A tryptophan on a strand of the target, a PRC-barrel domain-containing protein from Pseudonocardia, is the landmark of this site. The binder is a 125-residue nanobody, and all three of its binding loops (CDR1, CDR2 and CDR3) reach that residue.

Target sequence: MDTGDQVPRLLRATAYSGGGRRIGPIAAVYVDETDRPAWVSILVDPADGERLVPLARSWLYPDRRLVVAVIRRAVEEAPVAPSGHLGAEEEDLLFRYYAHVITPASGRVLPAAVVGARLPRATDPAAVRLRRVTAAAVTAHSEGSGALG

Starting nanobody: EVQLVESGGGLVEAGGSLRLSCVASGLTLSSYNMAWFRQVPGQEREFVSHINWSGDFTYYADSVKGRFTISRDNAKNAMYLQMNELKPDDTAVYYCAADAGGFSLPLYPKSYAFWGQGTQVTVSS

Predicted complex (target, then binder):
């Protein structure tokens, strides 16, 4: 299976924590500069926006269950995705948030500005680090030219 | 040195049962997602079953659902496959595998970094 096939499969998935708790449906996939999936956004509660979750150590089963490495509570407080691509500063904030949640050995409390932060979209194309891909974008490519990568 | 060693294979009549074991040395299995694959000579390895590191998620190939049960015992550093209602089509070499730790598709052999040497299961009609 080529990495290019992973994005459409992720876009049809529902996320679960490793302990079995349902988190919610995938809204978007964020690919790195080599078009490999690195993050997803999840609709935990549609009124609260899309929560960004890392794909590191995640498993996608054929029955559309994506099992992520983080617990549901961490996702509920995660930074909120914009309707757009993300730059390096936003990626760094995401790494800091999830490093704290994944390894909270120091008892360190994150600043309030990081918890639930609404991330800005990248406005300079040269500054994009993570490119947002949605189901609508995948469908448009399939109808127009048939290939995503 | 990391080793995964399968055991429990053998010859069994159709309708019978076998329990396969996968015991590890050189790594702590409770930190790994694990799978069983099987292979018939001249064919690619076929996914059988997957279990995540906590045991809360399992997944089975359609051909074995309801007949096979994957489990793990972290105290023994082991994973198991209980195979019931065996059919001649289940005849294969069975391999255990442990993941590489990144984003993965559990059905694909490339998702796994460690493999056992296999145990033969033969089901006679």
């Amino acid at each position: 299976m080529d990495t290019g096939d992973q994005v459409p499969r992720l876009l049809r998935a529902t996320a679960y924590s490793g302990g079995g708790r349902r988190i919610g449906p995938i809204a978007a996939v964020y690919v790195d500069e080599t078009d490999r999936p690195a993050w997803v956004s999840i609709l935990v509660d549609p009124a609260d926006g899309e929560r960004l979750v890392p794909l590191a150590r995640s498993w996608l089963y054929p029955d559309r269950r994506l099992v992520v490495a983080v617990i549901r509570r961490a996702v509920e407080e995660a930074p909120v995705a914009p309707s757009g691509h993300l730059g390096a500063e936003e990626e760094d904030l995401l790494f800091r948030y999830y490093a704290h949640v994944i390894t909270p050995a120091s008892g360190r409390v994150l600043p309030a500005a990081v918890v639930g932060a609404r991330l800005p979209r990248a406005t300079d194309p040269a500054a994009v680090r993570l490119r947002r891909v949605t189901a609508a974008a995948v469908t448009a490519h399939s109808e127009g030219s048939g290939a995503l990568g | 040195e990391v080793q995964l060693v399968e055991s429990g294979g053998g010859l069994v009549e159709a309708g019978g049962s076998l329990r396969l074991s996968c015991v590890a040395s050189g790594l702590t299995l409770s930190s790994y997602n694990m799978a069983w694959f099987r292979q018939v000579p001249g064919q690619e390895r076929e996914f059988v079953s997957h279990i995540n590191w906590s045991g809360d998620f399992t997944y089975y190939a359609d051909s074995v659902k309801g007949r096979f049960t994957i489990s793990r015992d972290n105290a023994k550093n082991a994973m198991y496959l209980q195979m019931n209602e065996l059919k001649p089509d289940d005849t294969a070499v069975y391999y255990c595998a442990a993941d590489a730790g990144g984003f993965s598709l559990p059905l694909y052999p490339k998702s796994y970094a460690f493999w056992g040497q296999g145990t033969q299961v033969t089901v006679s009609s």

Numbering is sequential along each chain and follows no antibody scheme. The structures and all effects on binding are a model's predictions, plausible but never measured.

At the start, the target's Trp59 is surrounded by the binder's Asn33, His50, Asp99, Ser104, Pro106, Ser111 and Tyr112. CDR2 also meets the target loop around Gly18, while CDR3 extends toward the target helix carrying Gln6, Arg9 and Leu10. Each trial makes substitutions in the reference, meaning the best nanobody so far.

## Trial 1: Asp99Glu and Leu107Gly

The Asp99Glu and Leu107Gly double mutant is predicted to bind about as well as the starting design. Both positions lie in CDR3. Asp99 rests against the target's Trp59, whereas the longer glutamate only grazes its Arg57. Glycine gives up leucine's contact with target Pro62, and the backbone of binder Thr58 loses a hydrogen bond to target Arg65. The contacts do not explain why these losses cost so little. Neither substitution is kept.

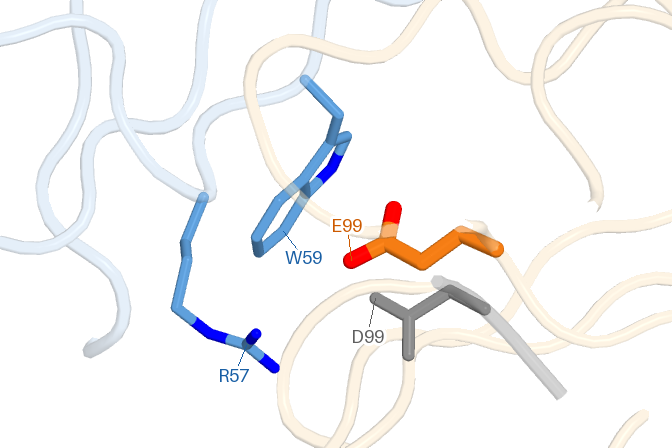
Asp99Glu beside target Arg57 and Trp59, with the old side chain gray, the new one orange and target residues blue. Here and below, any dashes link polar atoms that lie close in one sampled model; a bond that most other predictions lack is treated as absent in the text.

## Trial 2: Leu105Glu

Against the target, Leu105Glu makes for a better predicted binder. This CDR3 leucine lies against the target's Met1 and Leu60. Glutamate instead engages the target helix, with a hydrogen bond to Gln6 and a salt bridge to Arg9. Pairing opposite charges seems to be worth more here than the greasy contact, even though the bond from binder Thr58 to target Arg65 disappears. This design becomes the reference.

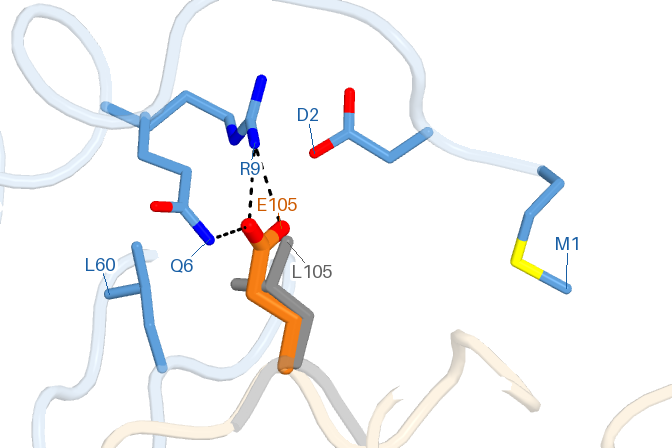
Leu105Glu with target Met1, Gln6, Arg9 and Leu60.

## Trial 3: Phe103Tyr

Against the reference, Phe103Tyr likely ties on modelled binding. The CDR3 phenylalanine nestles among the target's Gln6, Leu10, Leu55, Ser58 and Leu60. Tyrosine keeps most of these neighbours, exchanging Ser58 for Leu66, which suggests that this leucine-rich pocket accepts either ring. Phe103 stays.

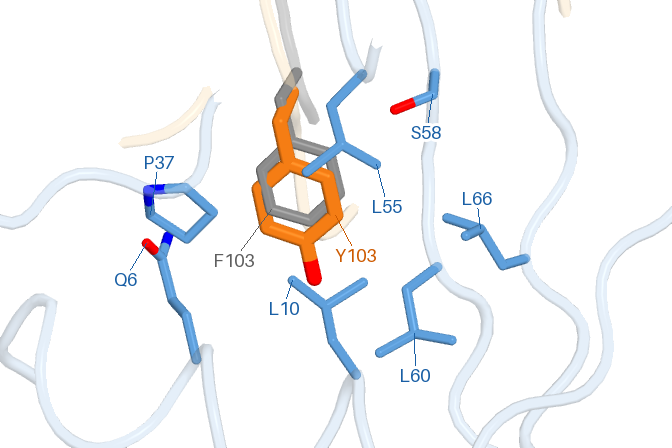
Phe103Tyr among target Gln6, Leu10, Leu55, Leu60 and Leu66.

## Trial 4: His50Tyr

Binding-wise, the His50Tyr variant is predicted to be severely impaired. His50 in CDR2 touches the target's Trp59 and Tyr61 and forms a hydrogen bond with the latter. With tyrosine, the nanobody cannot be placed reliably on the target, so there are no new contacts to interpret. The larger ring may simply not fit. His50 is retained.

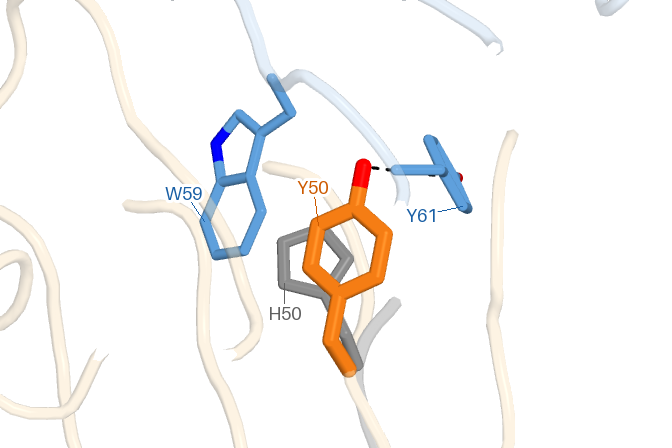
His50Tyr next to target Trp59 and Tyr61.

## Trial 5: Ser104Asn

For Ser104Asn, the model predicts improved binding. At this CDR3 position, both residues make backbone-to-backbone hydrogen bonds with the target's Ser58 and Leu60 and lean on its Trp59. The visible difference is next door, where binder Phe103 now reaches target Pro37. Asparagine may seat the loop better, although its own contacts do not explain the gain. Asn104 joins Glu105 in the reference.

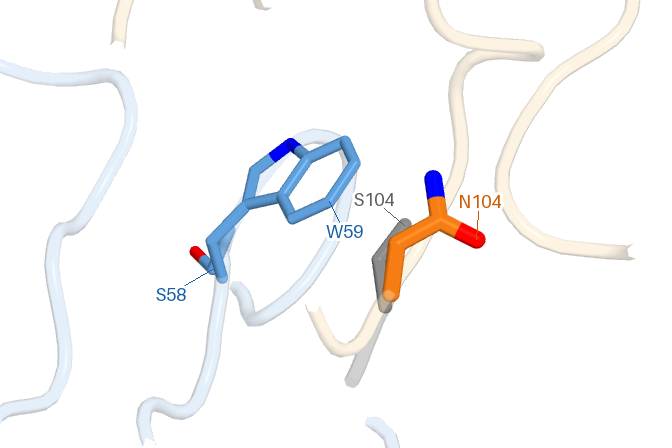
Ser104Asn with target Ser58 and Trp59.

## Trial 6: Phe57Met and Phe103Tyr

The Phe57Met and Phe103Tyr mutant is expected to bind far less avidly than the reference. In CDR2, Phe57 covers the target's Tyr16, Gly18, Gly20, Arg65 and Val67, and methionine keeps all but Tyr16. Binder Tyr103 trades target Pro37 and Ser58 for Trp59. Elsewhere, binder Gly102 gains a backbone hydrogen bond with target Ser58, while Glu105 loses its bond to target Gln6.

The earlier tie for Phe103Tyr casts suspicion on Phe57Met, but that tie predates Asn104, so the blame is uncertain. Both substitutions are dropped.

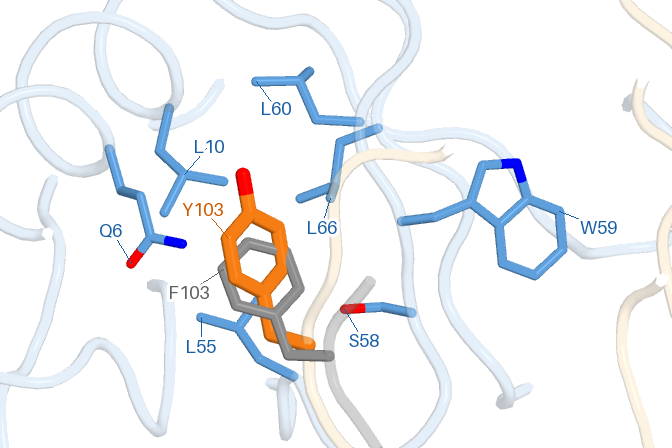
Phe103Tyr with target Gln6, Leu10, Leu55, Trp59 and Leu60.

## Trial 7: Ser111Val

Ser111Val makes for a much worse binder in the prediction. Serine and valine both touch the target's Trp59 from CDR3, and binder Phe57 even gains contact with target Tyr61, so the contacts leave the drop unexplained. Losing the hydroxyl or adding a branch near the backbone might disturb the loop. Ser111 stays.

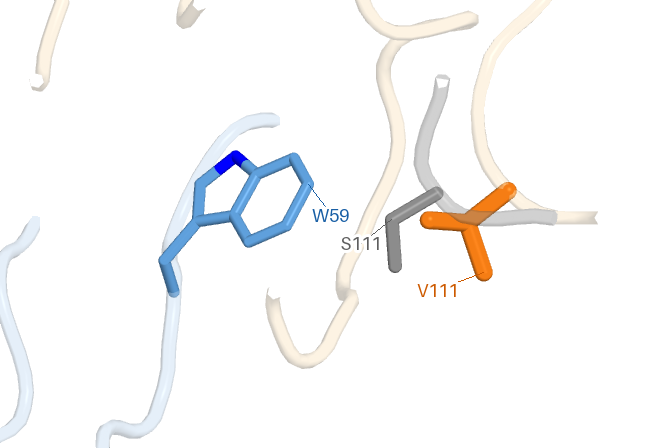
Ser111Val against target Trp59.

## Trial 8: Phe103Thr

Against the reference, Phe103Thr likely loses heavily on computed binding. Threonine still touches the target's Gln6 and makes a hydrogen bond to the backbone of its Leu55, but the ring's packing against Leu10, Pro37, Leu55, Ser58 and Leu60 is gone. A polar bond appears to be poor compensation for vacating a hydrophobic pocket. The reference stands.

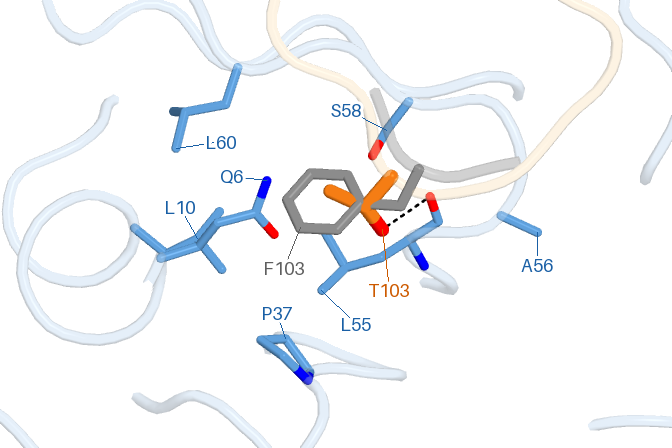
Phe103Thr among target Gln6, Leu10, Pro37, Leu55 and Leu60.

## Trial 9: Glu105Gln

In terms of predicted binding, the Glu105Gln variant is impaired. Glutamine has nearly the shape of glutamate without the charge. It touches the target's Met1 and forms a hydrogen bond with its Arg9, but lacks the salt bridge and the bond to Gln6. A new backbone bond between binder Gly101 and target Arg57 does not make up the difference. The charge probably matters, and Glu105 remains.

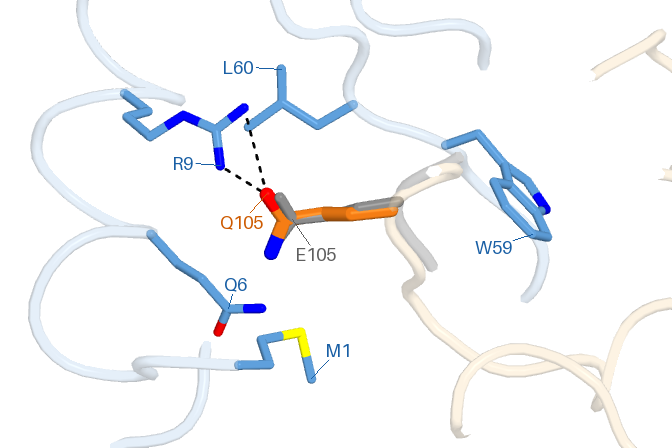
Glu105Gln with target Met1, Gln6 and Arg9.

## Trial 10: Tyr112Met

The model's answer for Tyr112Met is greatly impaired binding. Tyr112 in CDR3 lies against the target's Trp59, while methionine finds no lasting partner. Other contacts shift too: binder Asp99 and Asn104 leave Trp59 as Asn52 and Phe103 meet it, Phe103 loses target Pro37, and Phe57 picks up target Tyr61. The tyrosine ring may therefore help organize the packing around the tryptophan. It is kept.

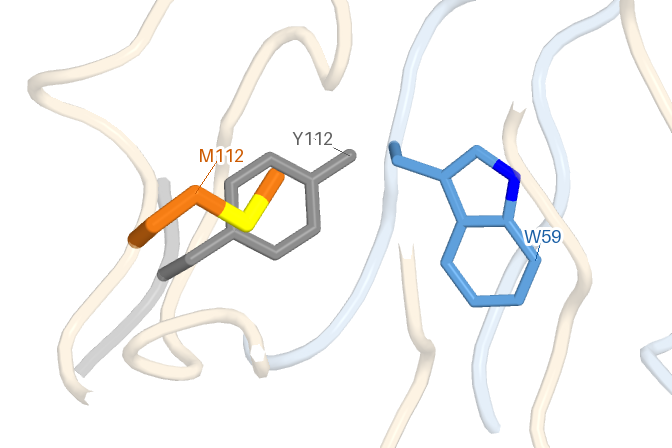
Tyr112Met beside target Trp59.

## Trial 11: Phe57Thr and Leu107Phe

The Phe57Thr and Leu107Phe mutant is predicted to bind much more weakly than the reference. Phe107 touches the target's Pro62 just as leucine does. Thr57, however, reaches only target Tyr61 and Val67, and binder Asn52 and Ser54 lose their hydrogen bonds to the backbone of target Gly18. This points to a loosened CDR2, though the two substitutions cannot be separated. Neither is carried forward.

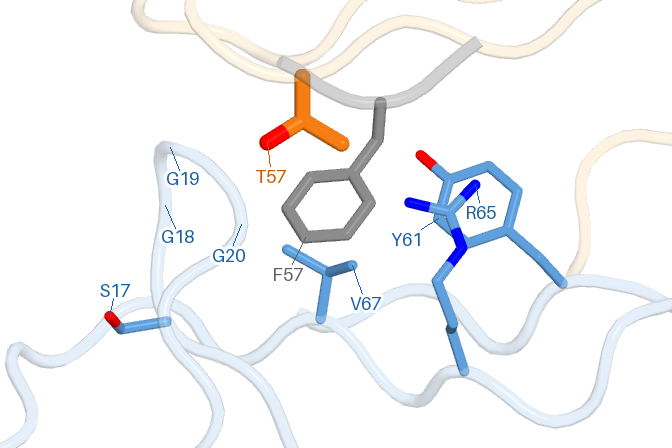
Phe57Thr with target Gly18, Gly20, Tyr61, Arg65 and Val67.

## Trial 12: Tyr59Phe and Phe103Gln

Together, Tyr59Phe and Phe103Gln make for a far worse modelled binder. Without its hydroxyl, the binder's residue 59 in CDR2 keeps contact with target Tyr61 and Pro62 but loses Asp63. Gln103 abandons the leucine pocket and merely brushes the target's Met1, Thr3 and Gln6. The empty pocket is the likelier cause, given Phe103Thr, but Tyr59Phe may contribute. The reference is unchanged.

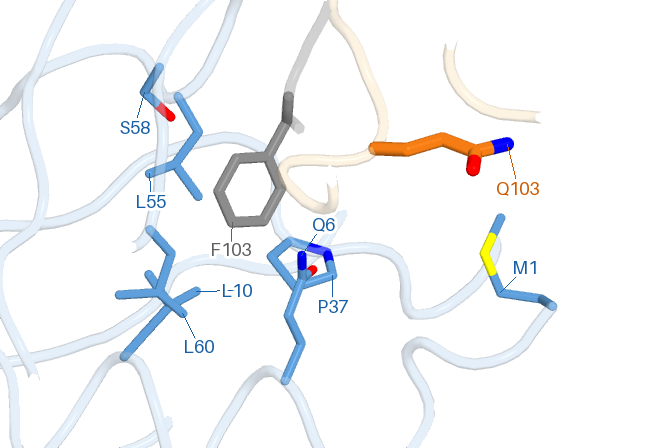
Phe103Gln with target Met1, Gln6, Leu10, Leu55 and Leu60.

## Trial 13: Asn104Asp

Against the reference, Asn104Asp likely loses on predicted binding. Aspartate preserves the backbone bonds to the target's Ser58 and Leu60 and the contact with its Trp59, and binder Gly101 gains a backbone bond with target Arg57. Nothing here accounts for the loss, though partly burying a charge beside the tryptophan could be costly. Asn104 stays.

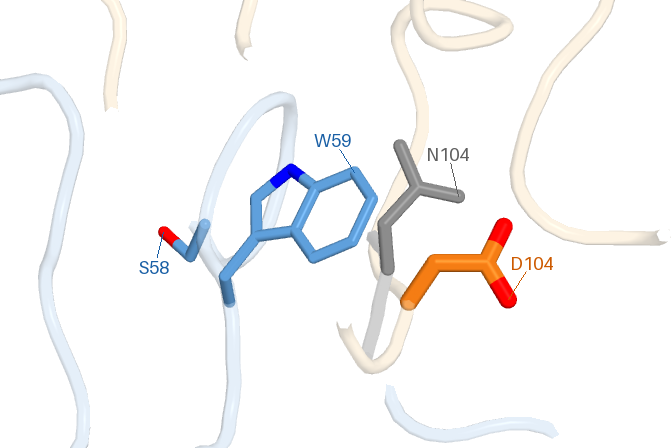
Asn104Asp next to target Ser58 and Trp59.

## Trial 14: Asn33Ala and Asp99Glu

Binding-wise, the variant with Asn33Ala and Asp99Glu is predicted to be improved. In CDR1, the smaller Ala33 still touches the target's Trp59. Glu99 keeps aspartate's packing against that tryptophan, adding a hydrogen bond to it and a salt bridge to target Arg57. Binder Trp53 also settles against target Val67, Val68 and Ala69, while Phe103 loses touch with target Ser58.

Glu99 makes neither polar bond in the first trial. Alanine may give it room here, but the designs also differ elsewhere, so the credit belongs to the pair. Both enter the reference.

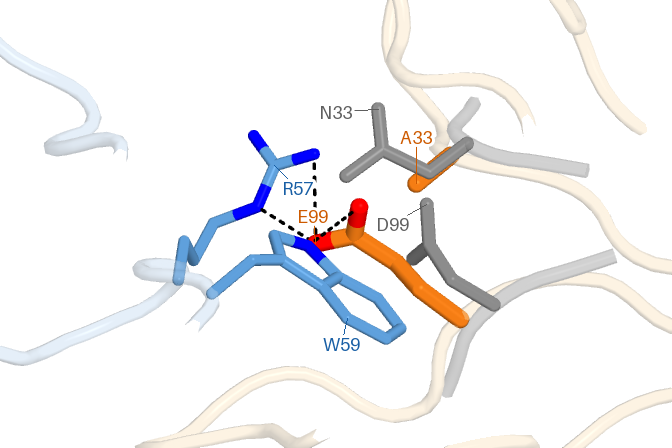
Asn33Ala and Asp99Glu with target Arg57 and Trp59.

## Trial 15: Phe103Ser and Ser111Tyr

For Phe103Ser with Ser111Tyr, the model predicts impaired binding. Ser103 replaces the ring's pocket contacts with a hydrogen bond to target Gln6, against which binder Glu105 now also rests. Tyr111, like serine, touches target Trp59. Lost packing plausibly explains the decline, although neither substitution is isolated. The drop is milder than that of Ser111Val against its own reference, which cautions against reading position 111 as a simple size limit. Neither is kept.

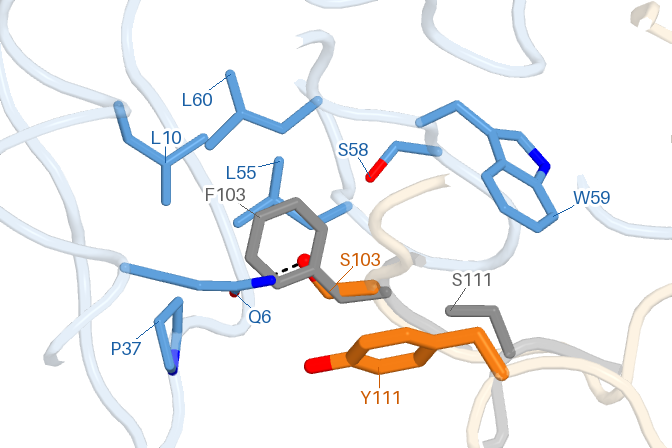
Phe103Ser and Ser111Tyr with target Gln6, Leu10, Leu55, Trp59 and Leu60.

## What the predictions favor

The best design carries Asn33Ala, Asp99Glu, Ser104Asn and Leu105Glu. It is predicted to bind far better than the start, with a confidently modelled interface.

Final nanobody: EVQLVESGGGLVEAGGSLRLSCVASGLTLSSYAMAWFRQVPGQEREFVSHINWSGDFTYYADSVKGRFTISRDNAKNAMYLQMNELKPDDTAVYYCAAEAGGFNEPLYPKSYAFWGQGTQVTVSS

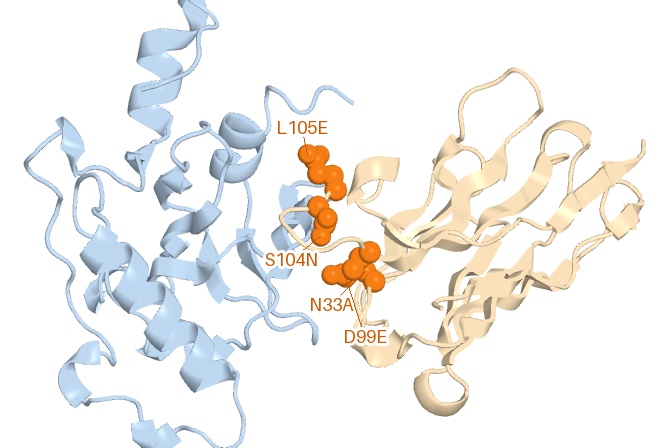
The final complex, with the target pale blue, the binder pale orange and the side chains that differ from the start as orange spheres.

Around the target's Trp59, the predictions favor binder His50, Ser111 and Tyr112, with neutral Asn104 where the two backbones pair. They favor an aromatic ring at binder position 103 for the leucine pocket and, less certainly, Phe57 against the target's glycine-rich loop. Acidic side chains suit the places where a target arginine answers them: Glu105 for Arg9, and Glu99, accompanied by Ala33, for Arg57.

The same predictions argue against small or polar replacements for the ring at binder position 103, tyrosine at 50, valine at 111, methionine at 112, aspartate at 104, and removing the charge at 105.